Side-chain replacements in a minibinder against an NTF2 family protein

The target was a nuclear transport factor 2 (NTF2) family protein from an Acidobacteriota bacterium, possibly a single domain of a longer chain. Its site was a face of β-strands and an adjoining loop, where hydrophobic side chains lay among polar and charged ones.

Target sequence: MNEQENTKLVKRVYELFKSGDVEGFLNMFSDDVSWETPKVENTPFNGKISGKENLVNWITAYSEAEEMTVFEQDEFIAQGDKVVMLGHCETRTKVTNKNFATNLVHIIPLKTAKLRDFSNFSTPLPLKKPTLRHKLRKFQ

The starting binder, which served as the first lead, had 63 residues and met this face with two helices and the loop between them.

Starting sequence: MSDFVEKAIEAVQKIFEYLENGSDDVSEESILSVVKSAVKILAKDDLSDSEFDQLYSIILKKI

A model of the two together, with the target as the first chain:
Amino acid sequence: MNEQENTKLVKRVYELFKSGDVEGFLNMFSDDVSWETPKVENTPFNGKISGKENLVNWITAYSEAEEMTVFEQDEFIAQGDKVVMLGHCETRTKVTNKNFATNLVHIIPLKTAKLRDFSNFSTPLPLKKPTLRHKLRKFQ
Amino acid sequence: MSDFVEKAIEAVQKIFEYLENGSDDVSEESILSVVKSAVKILAKDDLSDSEFDQLYSIILKKI
Repeated sequence: MNEQENTKLVKRVYELFKSGDVEGFLNMFSDDVSWETPKVENTPFNGKISGKENLVNWITAYSEAEEMTVFEQDEFIAQGDKVVMLGHCETRTKVTNKNFATNLVHIIPLKTAKLRDFSNFSTPLPLKKPTLRHKLRKFQ
Repeated sequence: MSDFVEKAIEAVQKIFEYLENGSDDVSEESILSVVKSAVKILAKDDLSDSEFDQLYSIILKKI
């Protein structure tokens, strides 16, 4: 698979997810997909998900607990059969009604034009302060 | 293999910078743990333990 085609395929995955086409989104993954995320407060999971049915369950639980108000893919880096997405999001936790913003990284291996694994790394921050501290560190 | 190594280093450097810039409250240890995991994923288990340690050491010196 060439890296340009891999990047195009990964961009389509985010388009399907953001448009709410859950069936289309899931069809982009292999049946044995492995999805690894950091442990998320207020959700009952252990940070690794195997198979499409468990992925659907995770998406459902996430959407019941969180409202994602911003989700942007800022940069894509192709590396062999993998794509790295650098992005950011803002979410509101429904139980607490608190907002947070974070940069996030997804590392996405591909096999035969399908996503095989998904690794999500994020640095959650309260929305109140992170931009000011981030700018001060950057200028120092 | 030099090309593979150089591209992997660049990708991990961007990952590190992006995560560090995204939070003042996350420890450097936590970010470096993520970097180590990212190197493992990007290497795709094609490296011996010794080759991985060498790549990771090079990456740590560059970030």

All structures and changes in binding described here were computational predictions, unconfirmed by experiment. Each mutant was made from the current lead and compared with it.

Once K44L was introduced, the binder was predicted to be neither tighter nor weaker. Position 44, in the loop after helix 2, made no persistent contact as lysine or leucine, so the added hydrophobic surface had no partner. The lead was unchanged.

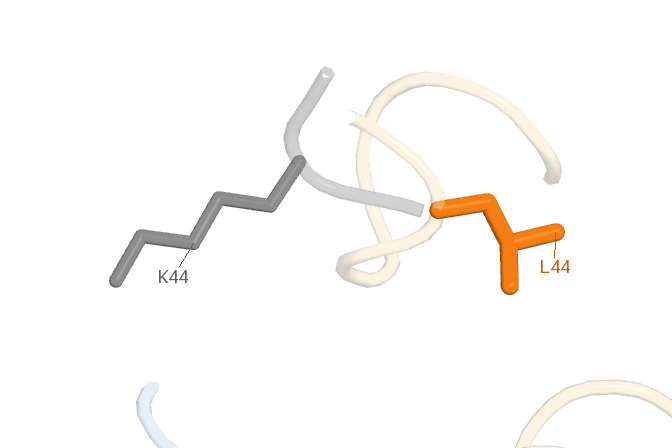
K44L is shown with no target residue near enough to draw; in the close-ups, old side chains are gray, new ones orange and target residues blue. Throughout, dashed lines are the polar contacts of just the one model drawn; the discussion ignores those that don't recur across predictions.

Predicted binding under A8S, L19N, D24W and I41F was severely impaired, and the mutant was set aside. No reliable bound arrangement emerged. In the lead, A8 had grazed target Q79 and D24 had been free, whereas L19 had rested on target V105 and T123, and I41 on target K82, I107 and F121. A polar amide at 19 or a bulky ring at 41 could have spoiled this packing, but the effects were not separated.

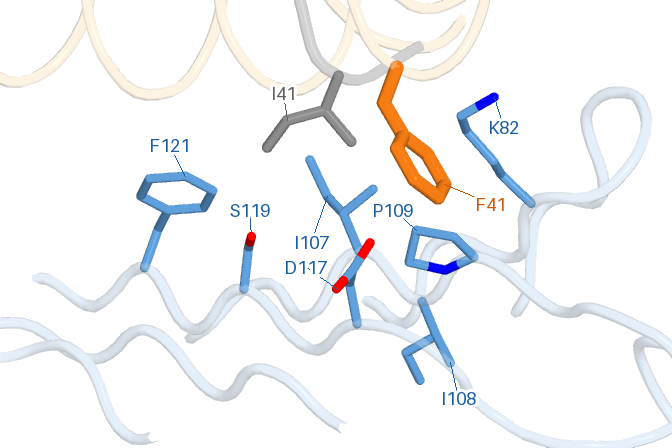
I41F is overlaid on the lead's pose near target K82, I107, P109 and F121.

Binding with D24G held in the prediction. The aspartate, in the loop between the helices, had no lasting partner. With glycine the binder shifted and brushed target P126, to no evident benefit, and the replacement was not kept.

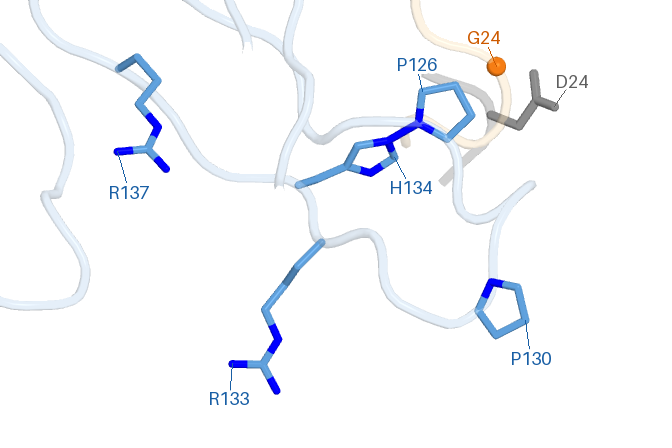
D24G is shown near target P126, P130 and R133.

With F4L, K7G and L42V in place, the binder was predicted to be far weaker. Its position on the target became uncertain. F4 and K7 of helix 1 had only skimmed target Q79, while L42 of helix 2 had packed against target Q79 and K82. The shorter valine may have fallen short, and glycine may have destabilized helix 1. The lead stood.

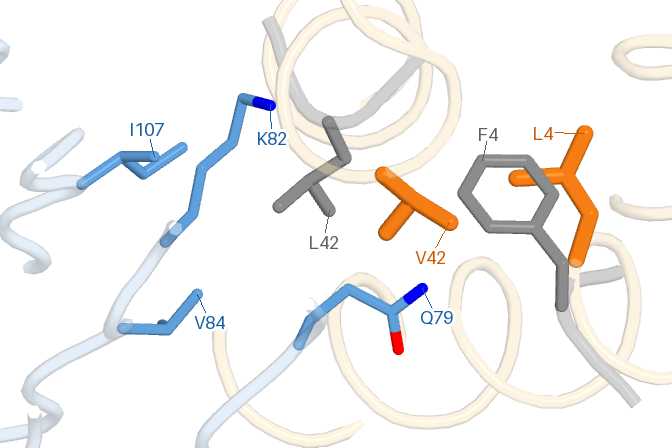
L42V and F4L are overlaid on the lead's pose beside target Q79, K82, V84 and I107.

Modelled binding under Y18F was improved, and this mutant became the current lead. The tyrosine, in helix 1, had hydrogen-bonded to target D74 and, through a backbone contact, to target N103. Phenylalanine gave up these bonds, stayed against target L86, G87 and N103, and added V105. Binder D45 also formed a salt bridge with target K82. A partly buried hydroxyl must repay the cost of leaving water, and this one perhaps had not.

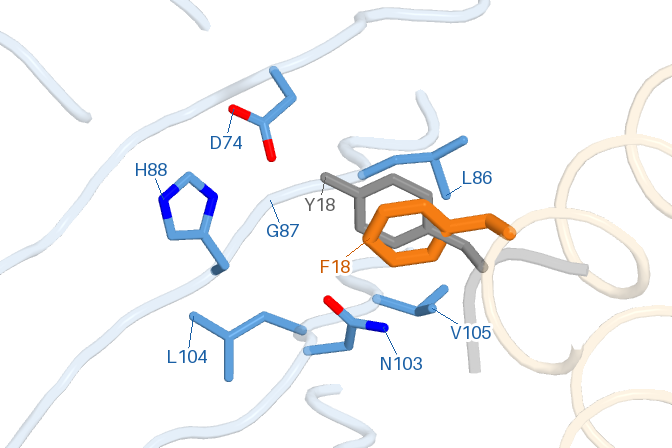
Y18F is shown among target D74, L86, G87, N103 and V105.

Computed binding with K7N held steady. The lysine had lightly touched target E3 and Q79, and asparagine retained only the touch on Q79. Neighbouring binder A8 gained a backbone hydrogen bond to Q79, but these peripheral changes apparently mattered little. The lead was retained.

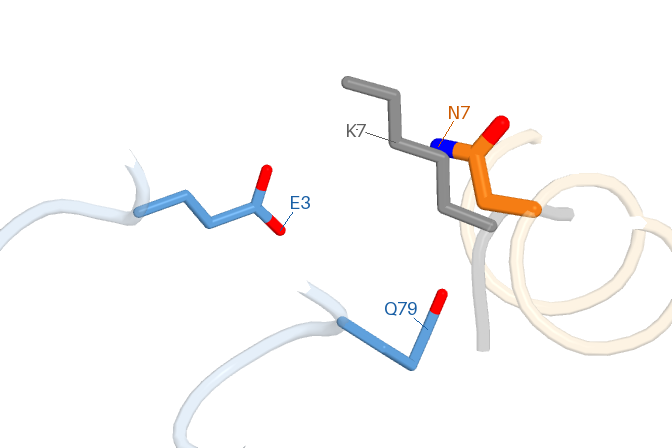
K7N is shown beside target E3 and Q79.

Once L19A was introduced, the binder was expected to be much weaker. The model no longer settled on a dependable pose. This lone replacement removed the part of the helix 1 leucine that covered target V105, suggesting that hydrophobic bulk was needed there. Leucine stayed.

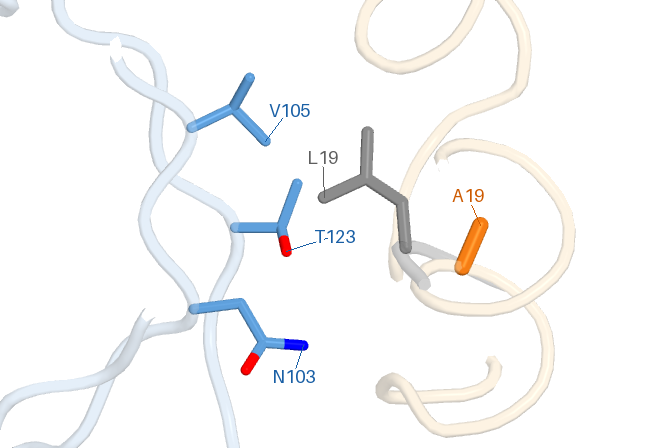
L19A is overlaid on the lead's pose near target N103, V105 and T123.

Predicted binding under F4L, I15V and I41T was greatly impaired, and none was adopted. The complex could not be modelled with confidence. In the lead, F4 had lain against target Q79, I15 against target V84 and V105, and I41 against target I107 and F121. All the new side chains were smaller, and threonine brought a hydroxyl to a nonpolar patch, so lost packing was a plausible shared cause.

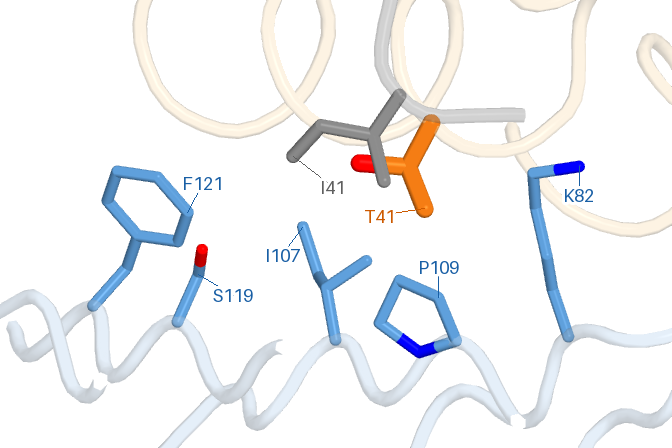
I41T is shown with target K82, I107, P109, S119 and F121.

Binding with L42G worsened sharply in the prediction, and leucine was retained. The mutant had no well-defined placement. In the current lead, L42 reached target K82, V84 and I107. Glycine offered no side chain to cover them and may also have loosened helix 2.

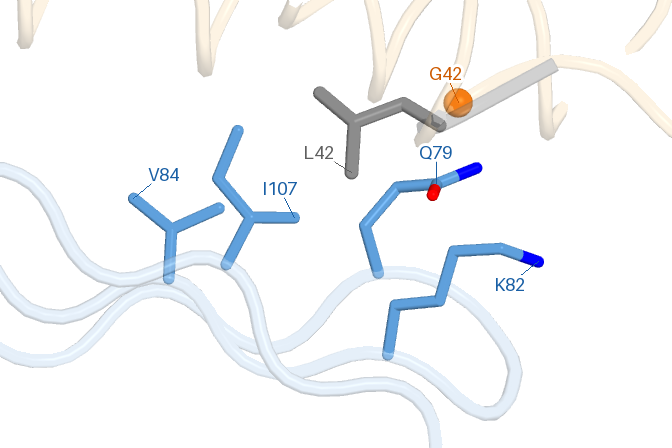
L42G is overlaid on the lead's pose near target Q79, K82, V84 and I107.

With G22R introduced, the modelled binder was neither tighter nor weaker. The loop glycine had barely reached target N103 and L125. Arginine formed a salt bridge with target D74 and both packed against and hydrogen-bonded to N103, while binder D45 lost its bridge to target K82. That loss, or the cost of ordering and dehydrating a flexible side chain, may have offset the gains. The lead did not change.

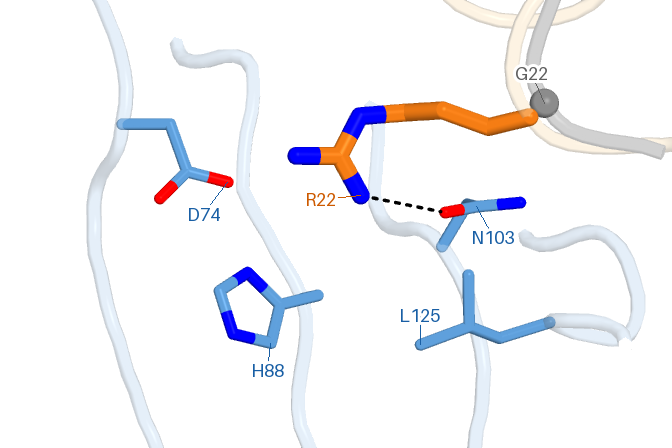
G22R is shown with target D74, H88, N103 and L125.

Computed binding under K7R, V26L, L42Y and K44D was heavily impaired, and the mutant was dropped. R7 gained a salt bridge to target E3 and a hydrogen bond to target Q79. L26 kept the valine's contact with target T123, and D44 just reached target R116. However, Y42 lay on target Q79 and K82, without the leucine's hold on V84 and I107. The binder moved, its S37 and I41 left target F121, and its D45 bridge broke. The large tyrosine may have displaced helix 2, although it was not tested alone.

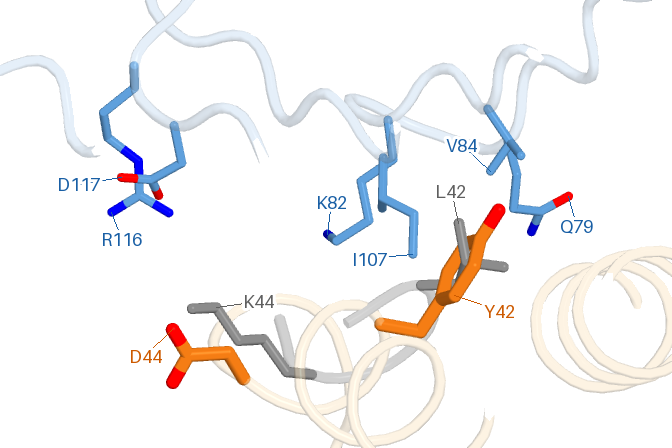
L42Y and K44D are shown near target Q79, K82, V84, I107 and R116.

Binding with K14R, D24P and S30E was predicted to hold. In helix 1, arginine preserved the lysine's salt bridge to target E75 and packing on I77, and extended to L86. Positions 24 and 30 remained free. Binder S23 gained hydrogen bonds to target T123 and the P124 backbone, but binder L42 left target V84 and the D45 bridge was lost. The exchange appeared even, and the lead stood.

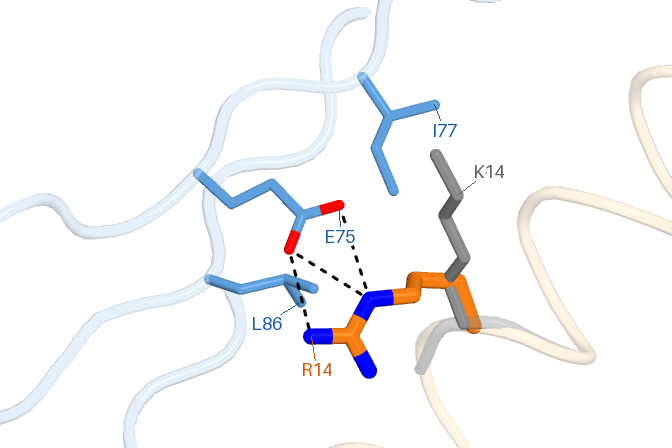
K14R is shown against target E75, I77 and L86.

Once D3E, K7N, F18L and V34I were introduced, the binder was predicted to be tighter, and all were carried into a new lead. Binder position 3 remained free, and N7 grazed target Q79. L18 kept target L86 and N103, with a backbone hydrogen bond to the latter, but gave up G87 and V105. In helix 2, I34 lay on target F121 as valine had.

Elsewhere, binder A11, K14 and L19 gained packing on target I77, E75 and S122, respectively, while L42 lost target V84 and I107 and the D45 bridge disappeared. K7N alone had been neutral, and these mixed changes did not reveal the source of the gain.

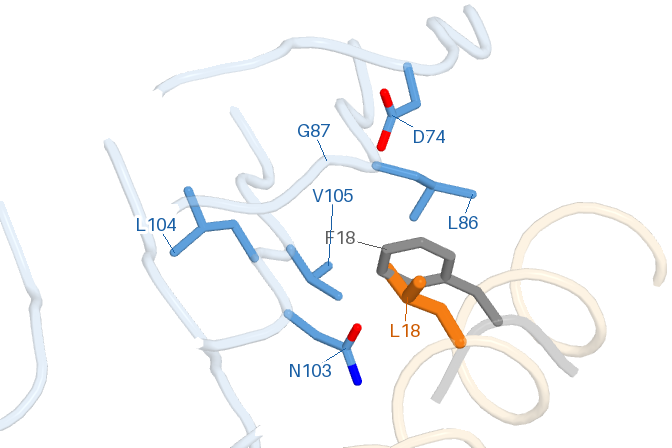
F18L is shown among target L86, G87, N103 and V105.

Modelled binding under D24P was preserved. Neither aspartate nor proline engaged the target, and binder A11 slipped away from target I77. The loop seemed to tolerate the more rigid residue without profiting from it, so it was not kept.

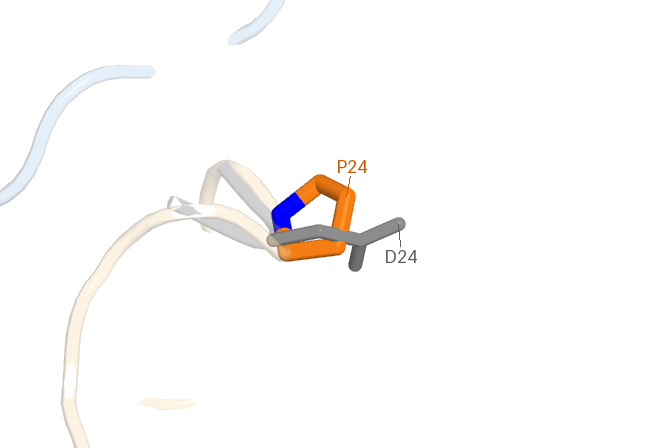
D24P is shown with no target residue within drawing distance.

Binding with F4Y, K14Y and D46Q worsened greatly in the prediction, leaving the lead in place. No trustworthy pose was found. F4 had packed on target Q79 and made a backbone hydrogen bond to it. K14 had formed a salt bridge with target E75, and loop residue D46 another with target K82, despite lying near the like-charged target D81. Removing both charge pairs may have been costly, though no single replacement could be blamed.

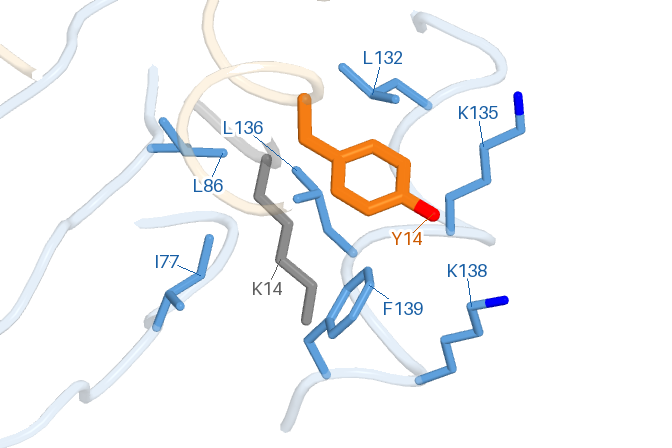
K14Y is shown with target residues including I77, L86, L132 and K135.

With A8V, L18F and S30E in place, the binder was expected to be tighter, and this mutant became the current lead. V8 turned the alanine's light touch on target Q79 into packing, while binder F4 left Q79 and A11 left target I77. The restored F18 again covered target G87 and V105 as well as L86 and N103, without the leucine's backbone hydrogen bond. E30, in helix 2, brushed target S122 and T123, where serine had made no contact. Fuller packing by helix 1 was a reasonable explanation, but the credit belonged to the set.

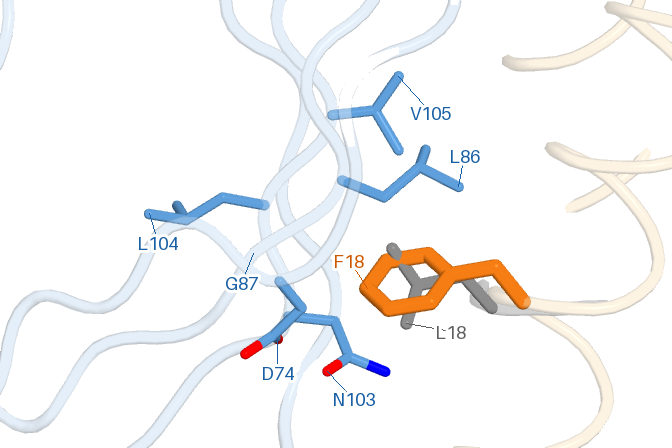
L18F is shown with target L86, G87, N103 and V105.

Predicted binding under Q13L was preserved. Although it lay in helix 1, position 13 had no stable target contact as glutamine or leucine, so the extra hydrophobicity apparently went unused. The replacement was not adopted.

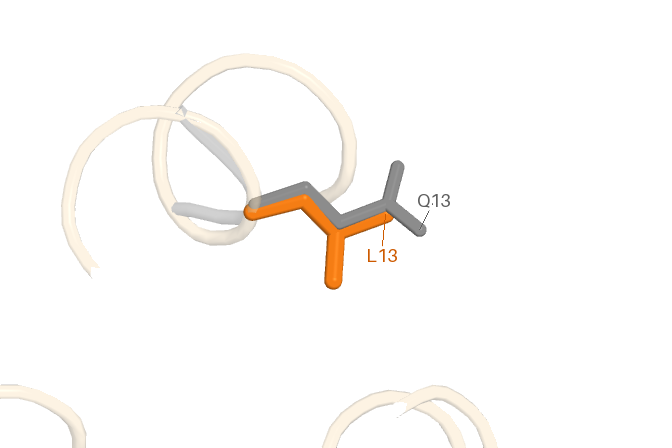
Q13L is shown with no target residue close enough to include.

The best design overall was therefore the lead carrying D3E, K7N, A8V, Y18F, S30E and V34I relative to the start. It was predicted to bind far better than the starting binder, through a confidently modelled interface.

Final sequence: MSEFVENVIEAVQKIFEFLENGSDDVSEEEILSIVKSAVKILAKDDLSDSEFDQLYSIILKKI

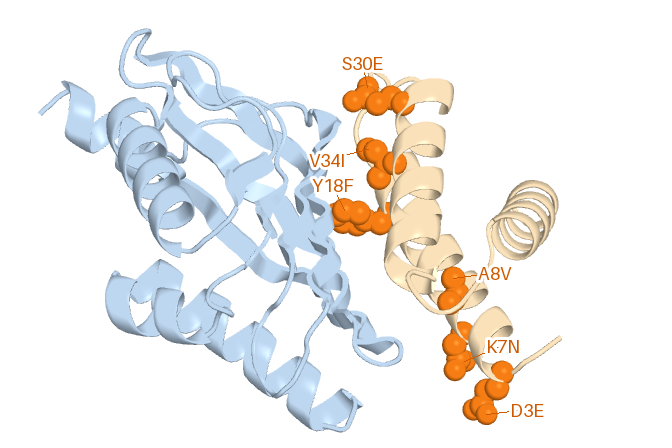
The final complex is shown with the target pale blue, the binder pale orange and side chains differing from the start as orange spheres.

For this target, the predictions favored well-fitted hydrophobic side chains across the strands. On binder helix 1, I15 covered target V84 and V105, F18 covered L86 through to V105, and L19 covered V105 and T123. Phenylalanine was preferred to tyrosine at 18, although leucine also appeared in an improved mutant. On helix 2, I34, S37 and I41 met target F121, with I41 also on I107 and L42 on K82, V84 and I107. Around this core, binder V8 rested on target Q79, loop residues S23 and V26 lay along target T123 to L125, and a positive side chain at binder position 14 paired with target E75.

The predictions most clearly disfavored stripping away the leucine side chains at binder positions 19 and 42. Shrinking I15, changing the size or polarity of I41, placing tyrosine at 42 and removing the charges at 14 and 46 were also suspect, though seen only in combinations. Extra polar bonds at the rim and hydrophobic residues at the noncontacting positions 13 and 44 brought no predicted gain.